Scientist: What are the two sequences?

Colleague: The target is a TfoX C-terminal domain-containing protein from Alphaproteobacteria: MIIQEAASKDHQMPDNSILSMRNLGPVMAAQLADIGILTRADLQAVGAVEAFHRLRITQGRHINRTALHAMFAALVDCDWRALPTEIKAKLDREAGLETRRRR

The starting binder is a nanobody, numbered sequentially along its chain: QWQLVESGGGLVQAGGSLRLSCTASGFTFSIPLMGWYRQTAGNEREWVAFIASNGLTFYADSVKGRFTISRDNAKNTVYLQMNSLKPEDTAVYYCAALPSGPGSEMHWGQGTPVTVSS

Structure prediction before any mutation:
């Protein structure tokens, strides 16, 4: 048997937009729309790290780790400033960011 | 008042397995992150794993591939399946939770000891 997560189709839920998510504002929502991420479910399916990579490709170097942390925190519904340092470090490593101290 | 209650610790031989669980109760807000830290005598707590309410998981490099974290959102319970245990995994394991409400800071359980003998 194939276990299908039957995410209920949102029947007119008004808060399925990127703009409804904590930490994400109109600029980020527009940038995500440019890469085809229009809803909370779209961002969830892509994930914060992959969305960050796609944004860097289309928007360039000004997309920084704050955007990465904000997208992840939005997906779990917490303030991005409250994320544990270990989570931020893992996100940065998965995204290939080199701004932590050189060894 | 909120509680984090761990269980599942104990003594196991190297190469063996243990499953830890932790149930959160009394929280008035959702819990976006739950996870595990561990501590040996004389050292700071070391992060082990986190799981987000959306199912994303994060592991410390030292346990990746051997430990699996999971959660049951309906019960606010997090589990840590620890396989291929090594003596260096010996520690007190602490449940950790980050609730979403005001004063968002990590909440800690009392800890459950794990001893891995060679």

All structures and binding changes here are computed predictions, not measurements.

Scientist: What is the site like?

Colleague: It is a hydrophobic patch with charged neighbours. The binder's CDR1 and CDR2 loops cover target Phe72, Val76, Cys78, Pro84 and Ile87, while CDR3 meets Ala82 and Pro84. In the binder's framework, Tyr37 hydrogen-bonds to target Glu86, and Asp61 forms salt bridges with target Lys90 and Arg93. This design is our reference until a mutant improves on it.

Scientist: What do p.Phe50Tyr and p.Asn54Thr do in CDR2?

Colleague: They are predicted to be deleterious. Tyr50 still lies against target Pro84 and Ile87, but brings a hydroxyl that may suit them poorly. Position 54 stays marginal, and binder Leu33 loses target Pro84.

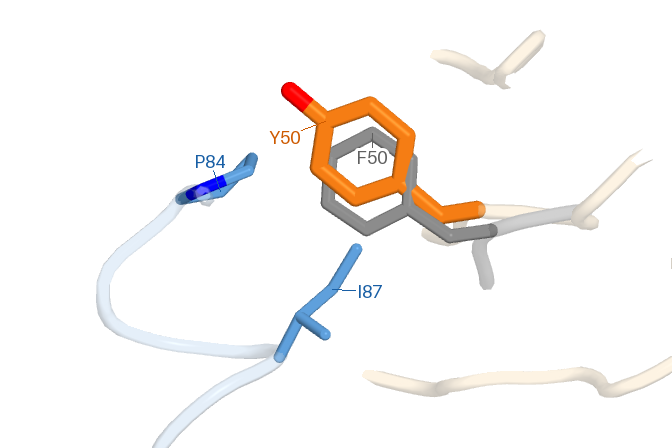
Close-up of p.Phe50Tyr, with the old side chain gray, the new one orange, and target Pro84 and Ile87 blue. Throughout, dashed lines are the polar contacts of just the one model drawn; the description keeps to bonds found in a majority of the models.

Scientist: And p.Pro32Ala in CDR1, with p.Ala52Thr and p.Asn54Asp?

Colleague: The predicted effect is strongly negative, and the binder cannot be placed reliably. Pro32 and Ala52 both touch target Val76 in the reference, so that nonpolar fit may be disturbed.

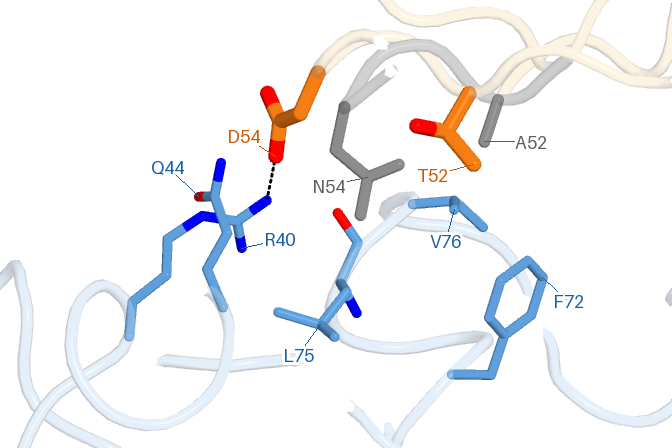
The mutations p.Asn54Asp and p.Ala52Thr beside target Gln44, Phe72, Leu75 and Val76.

Scientist: What about p.Phe50Tyr with p.Phe58Trp?

Colleague: This pair is predicted to diminish binding. Tyr50 keeps its partners, while Trp58 retains target Phe72 and trades Ile87 for Lys90, Leu91 and Glu94. A wider reach need not mean a better fit, though Tyr50 could also be responsible.

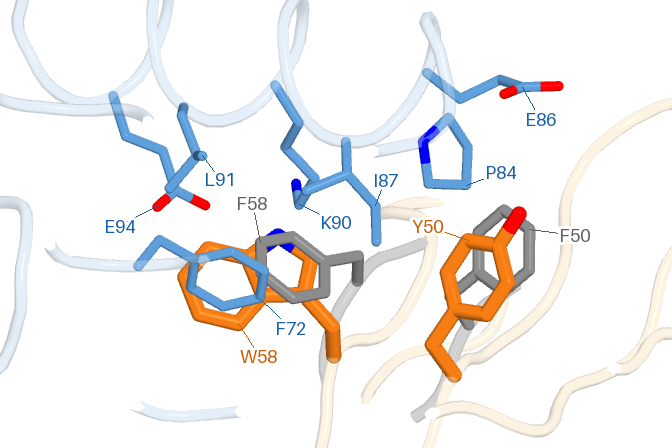
The mutations p.Phe58Trp and p.Phe50Tyr among target Phe72, Pro84, Ile87, Lys90 and Leu91.

Scientist: And p.Phe58Ile, with p.Met106Leu in CDR3?

Colleague: The predicted effect is positive, making this the reference. Ile58 keeps target Phe72 and Ile87 and adds Lys90, whose long side chain offers nonpolar surface. Leu106 holds target Pro84 as methionine does, and binder Leu33 shifts from that proline to target Val76. Neither mutation can be credited alone.

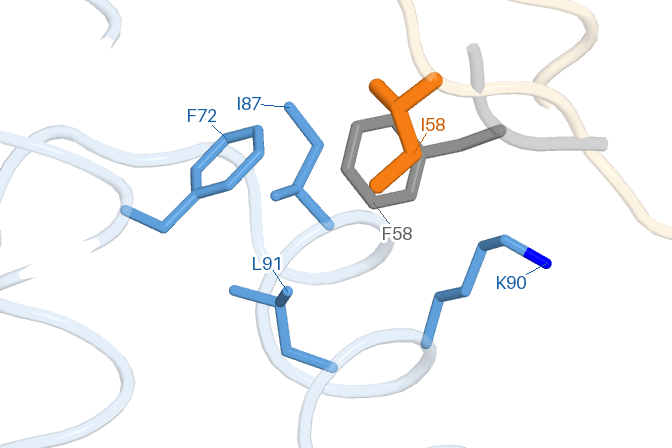
The mutation p.Phe58Ile beside target Phe72, Ile87, Lys90 and Leu91.

Scientist: How do p.Phe50Met, p.Ala52Leu and p.Asn54Asp fare?

Colleague: They are predicted to be highly deleterious, leaving the binding mode uncertain. Possible costs are removing the ring against target Pro84 and Ile87, crowding target Val76, and losing binder Asn54's hydrogen bond to the target's Leu75 backbone.

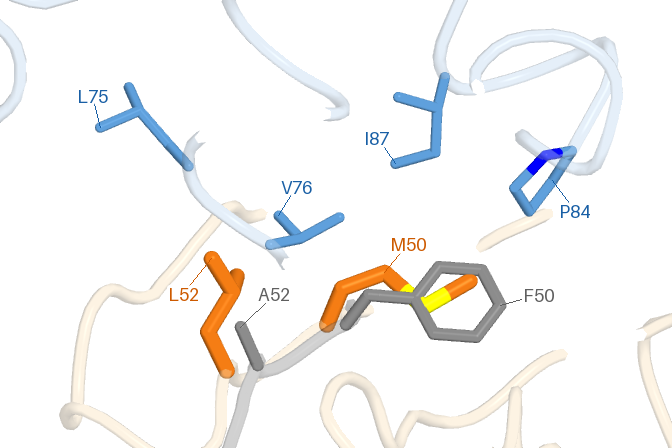
The mutations p.Phe50Met and p.Ala52Leu near target Leu75, Val76, Pro84 and Ile87.

Scientist: What about p.Pro32Gly, p.Leu56Ile and p.Ile58Phe?

Colleague: Together they are predicted to boost binding, and all enter the reference. Gly32 loosens the contact with target Cys78, Ile56 leaves target Phe72 and Leu75, and Phe58 adds target Leu91. Binder Ala52 loses its packing and Asn54 its hydrogen bond, but Ser100 now bonds to the target's Val76 backbone. The binder seems to settle differently, perhaps helped by glycine's flexibility.

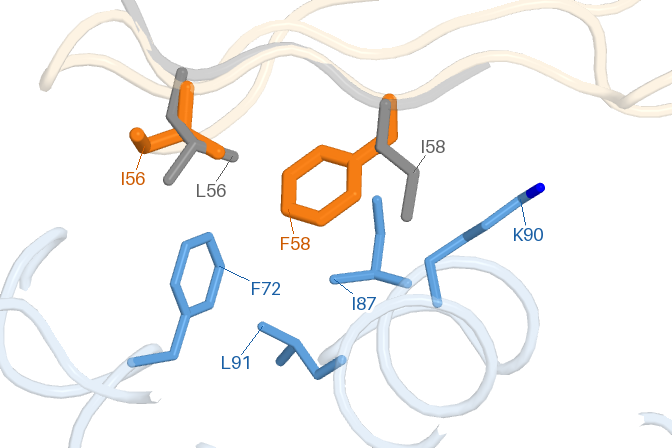
The mutations p.Ile58Phe and p.Leu56Ile near target Phe72, Ile87, Lys90 and Leu91, with the old binder overlaid on the new pose.

Scientist: And p.Ser100Ile with p.Gly101Ala, in CDR3?

Colleague: They are predicted to diminish binding sharply. Ile100 gains a backbone hydrogen bond to target Arg22, but serine's bond to target Val76 and glycine's to target Asp77 disappear. This loop may need to lie close against the target's backbone.

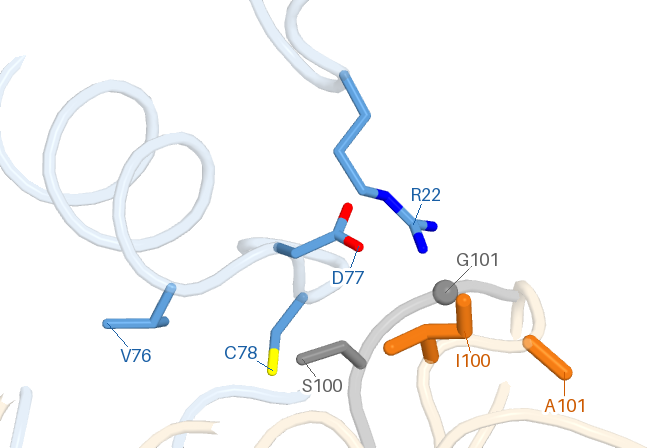
The mutations p.Ser100Ile and p.Gly101Ala beside target Arg22, Val76, Asp77 and Cys78.

Scientist: What do p.Phe50Trp and p.Asn54Phe do?

Colleague: They are predicted to be beneficial, and both join the reference. Where Asn54 only grazes the target, Phe54 rests against its Gln44, Phe72, Leu75 and Val76, plausibly burying a largely nonpolar surface. Trp50 keeps target Pro84 and Ile87. Binder Leu33 gains that isoleucine, while Leu106 loses the proline. Each mutation's share is unresolved.

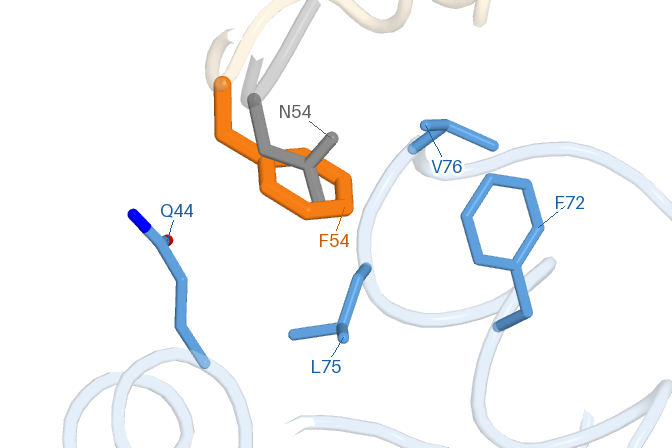
The mutation p.Asn54Phe among target Gln44, Phe72, Leu75 and Val76.

Scientist: How about p.Gly32Ala, p.Phe54Asp and p.Gly101Ser?

Colleague: The predicted effect is strongly negative, with no dependable structure. A charge replaces the ring facing target Leu75 and Val76, and either added side chain at the glycines could crowd its loop.

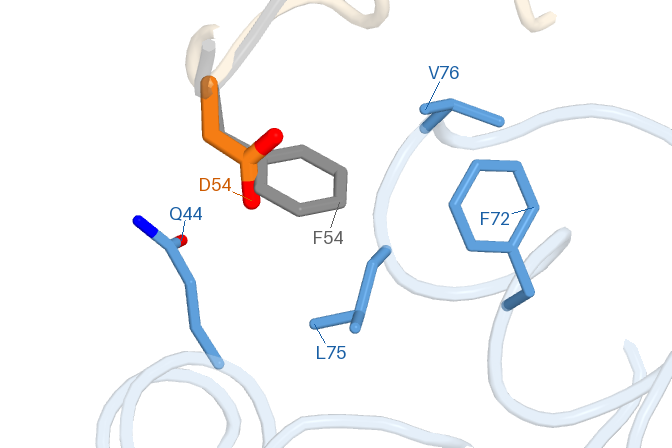
The mutation p.Phe54Asp, overlaid on the reference pose, with target Gln44, Phe72, Leu75 and Val76.

Scientist: And p.Ser53Asn, p.Phe54Gly and p.Phe58Lys?

Colleague: This mutant is predicted to be highly deleterious, and its placement is uncertain. Ser53 hardly engages the target, so removing two rings that contact target Phe72 seems the likelier cause.

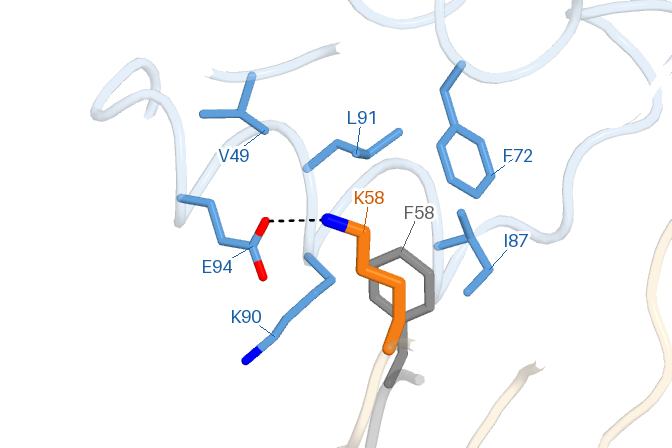
The mutation p.Phe58Lys near target Phe72, Ile87, Lys90 and Leu91.

Scientist: What about p.Ser100His with p.Pro102Gln?

Colleague: They are predicted to diminish binding greatly. His100 stays against target Asp77 but lacks serine's bond to target Val76, perhaps because the ring is too bulky. Gln102 loses a glancing contact with target Arg22, and binder Asp61 loses its salt bridge to target Arg93.

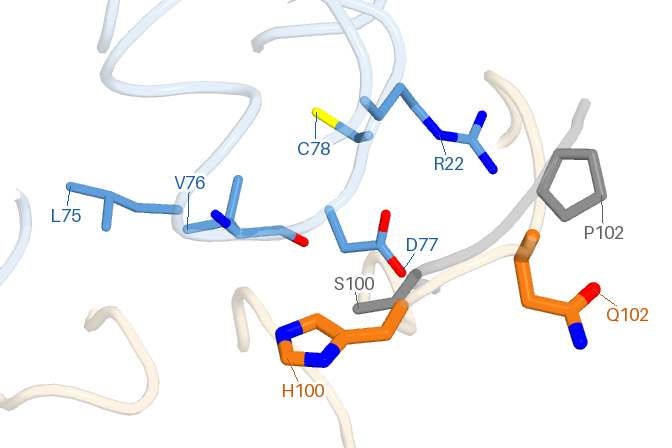
The mutations p.Ser100His and p.Pro102Gln beside target Arg22, Val76 and Asp77.

Scientist: How do p.Gly32Ile, p.Leu33Tyr and p.Tyr59Glu fare?

Colleague: Their predicted effect is strongly negative, and no reliable complex emerges. Tyrosine may not fit Leu33's place among target Phe72, Pro84 and Ile87, and Ile32 adds bulk next door. Tyr59 bonds to target Lys90 through its backbone, so its side chain's role is unclear.

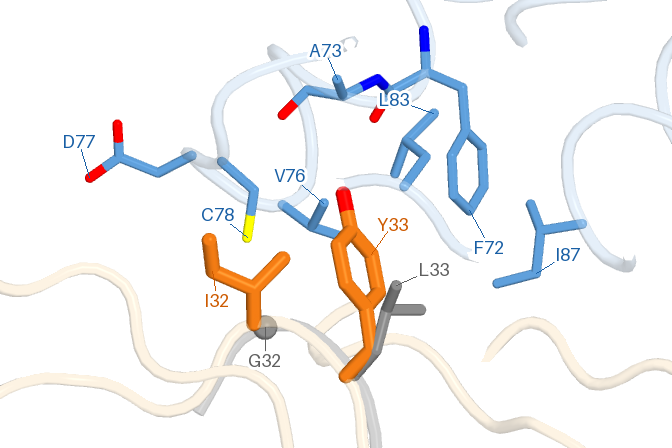
The mutations p.Leu33Tyr and p.Gly32Ile, overlaid on the reference pose, with target Phe72, Val76, Cys78 and Ile87.

Scientist: And p.Phe54Asp with p.Gly101Ser, keeping Gly32?

Colleague: The pair is predicted to be highly deleterious too. Asp54 abandons the ring's hydrophobic contacts and only brushes target Gln44, while Ser101 loses the backbone bond to target Asp77. Binder Ser100 swaps its bond to target Val76 for bonds to Arg22 and Asp77, apparently without compensating.

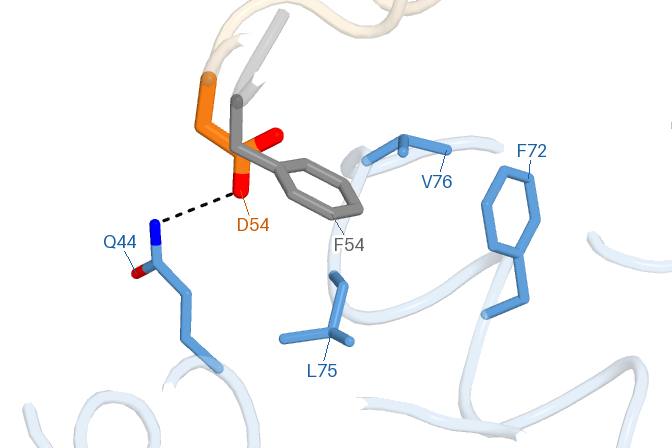
The mutation p.Phe54Asp beside target Gln44, Phe72, Leu75 and Val76.

Scientist: What do p.Leu98Phe and p.Ser100Thr do in CDR3?

Colleague: They are predicted to diminish binding severely, leaving no trustworthy pose. A ring may overfill Leu98's space against target Cys78 and Ala82, or threonine's methyl may hinder the hydrogen bond to target Val76.

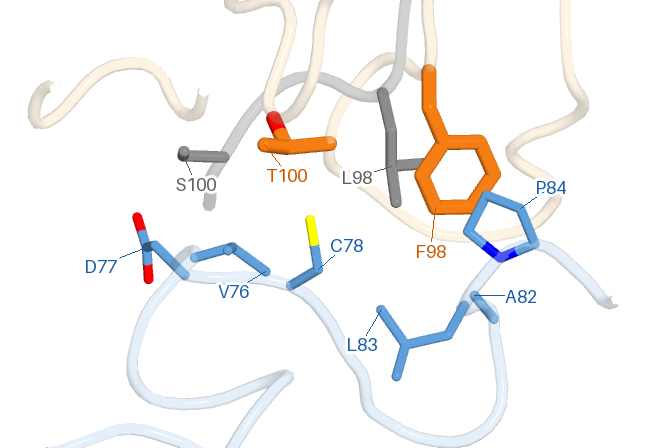
The mutations p.Leu98Phe and p.Ser100Thr near target Val76, Asp77, Cys78 and Ala82.

Scientist: How about p.Gly32Leu with p.Phe54Ile?

Colleague: A large negative effect is predicted. Ile54 keeps target Leu75 and Val76 but misses Gln44 and Phe72. Leu32 now presses against target Asp77 and Cys78, possibly displacing binder Ser100, which loses its hydrogen bond and packing.

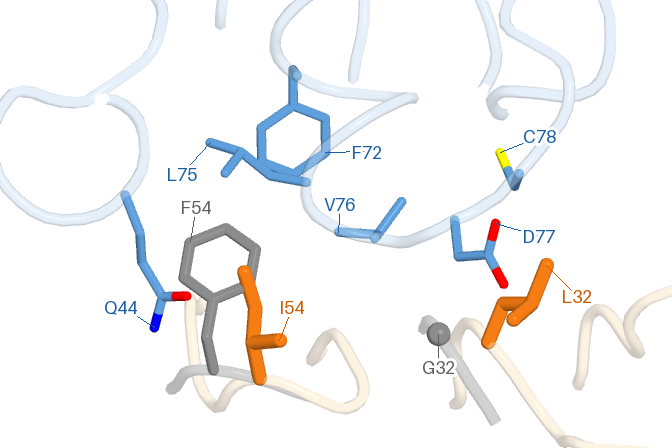
The mutations p.Phe54Ile and p.Gly32Leu among target Phe72, Leu75, Val76, Asp77 and Cys78.

Scientist: And p.Ser100Asp with p.Pro102Leu?

Colleague: They are predicted to be strongly deleterious. Neither new residue holds onto the target, and binder Gly101 loses its bond to target Asp77. Repulsion between the two aspartates could be pushing the loop away.

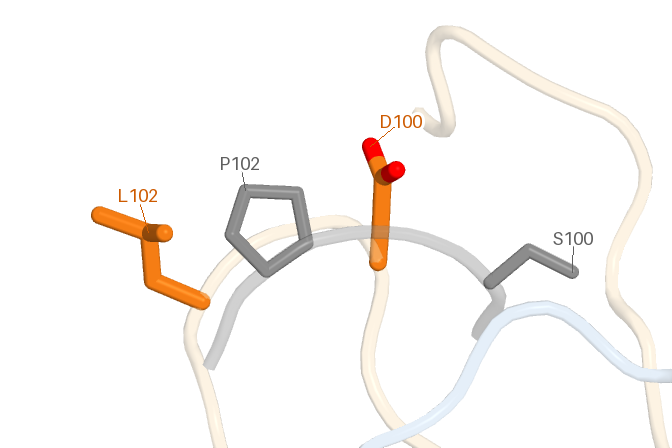
The mutations p.Ser100Asp and p.Pro102Leu, with the old binder overlaid on the new pose and no target residue near enough to draw.

Scientist: What about p.Ser53Arg, p.Phe54Tyr and p.Gly101Val?

Colleague: These are predicted to diminish binding markedly. Arg53 brings a positive charge near target Arg40, Tyr54 loses target Phe72, and Val101 forfeits the backbone bond to target Asp77. Any of these could contribute.

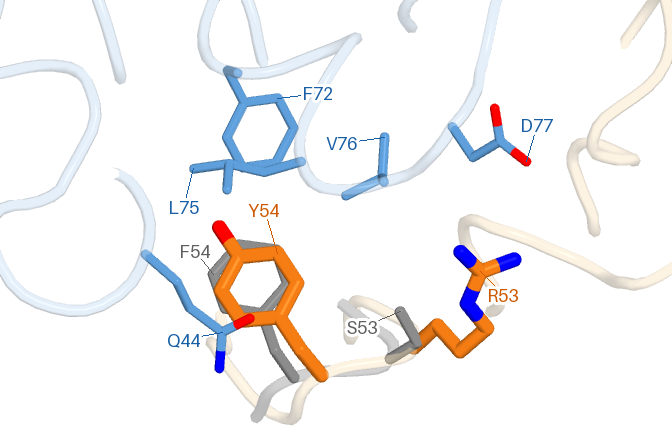
The mutations p.Phe54Tyr and p.Ser53Arg beside target Gln44, Phe72, Leu75 and Val76.

Scientist: How do p.Trp50His, p.Pro102Glu and p.Ser104Val fare?

Colleague: The predicted effect is strongly negative. His50 still meets target Pro84 and Ile87, though it is smaller and more polar, and positions 102 and 104 have only faint contacts to lose. Binder Leu33 and Tyr37 lose packing against target Phe72 and Glu86, respectively. The contacts explain this drop only partly.

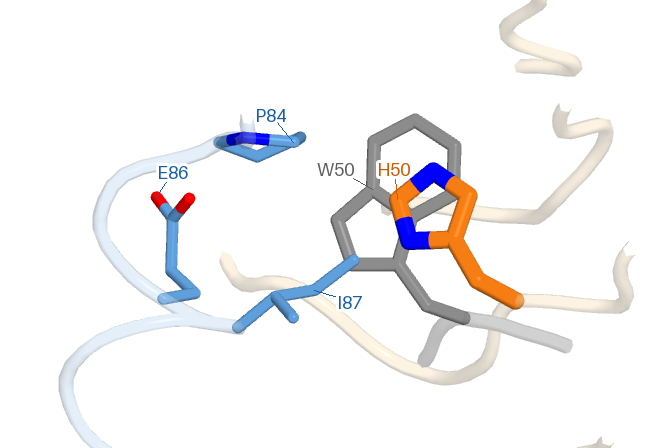
The mutation p.Trp50His near target Pro84, Glu86 and Ile87.

Scientist: And p.Trp50Phe with p.Phe54Asp?

Colleague: This mutant is predicted to be highly deleterious. Phe50 keeps tryptophan's partners, but Asp54 merely skims target Gln44 and Leu75, suggesting again that charge suits this patch poorly. Binder Leu33 loses target Pro84 and Ile87, although Leu106 regains the proline.

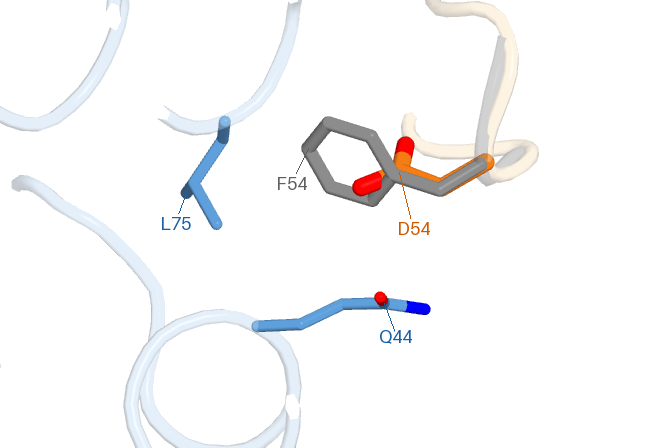
The mutation p.Phe54Asp near target Gln44 and Leu75, with the old binder overlaid on the new pose.

Scientist: Which design is best overall?

Colleague: The reference carrying p.Pro32Gly, p.Phe50Trp, p.Asn54Phe, p.Leu56Ile and p.Met106Leu, with position 58 back to phenylalanine. Its interface is confidently modelled, and the predicted effect relative to the start is strongly positive. Its sequence is: QWQLVESGGGLVQAGGSLRLSCTASGFTFSIGLMGWYRQTAGNEREWVAWIASFGITFYADSVKGRFTISRDNAKNTVYLQMNSLKPEDTAVYYCAALPSGPGSELHWGQGTPVTVSS

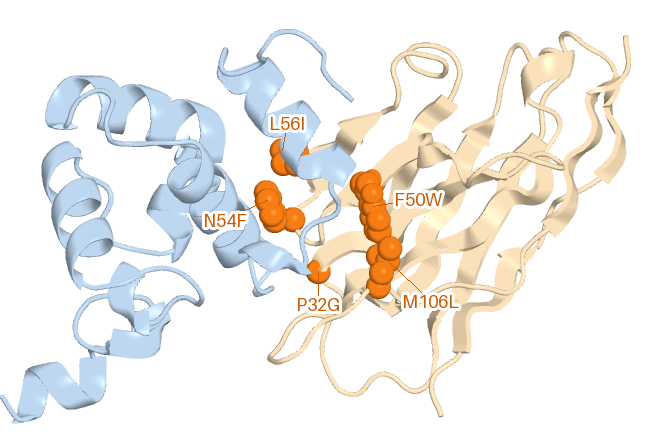
The final complex, with the target pale blue, the binder pale orange, and side chains that differ from the start as orange spheres.

Scientist: So what does this target want from a binder?

Colleague: The predictions favor hydrophobic cover from the binder's Leu33, Trp50, Phe54 and Phe58 over target Phe72, Leu75, Val76, Pro84 and Ile87, with binder Leu98 against target Cys78 and Ala82. They favor small residues in the binder's loops: Gly32, plus Ser100 and Gly101, which hydrogen-bond to the target's backbone. Binder Tyr37, Trp47 and Asp61 meet the charged edge, though no mutant tests them.

They disfavor aspartate at binder position 54, bulk at 32, 100 or 101, and like charges facing target Asp77 or Arg40. Every mutant combines mutations, so these preferences for single positions remain inferences.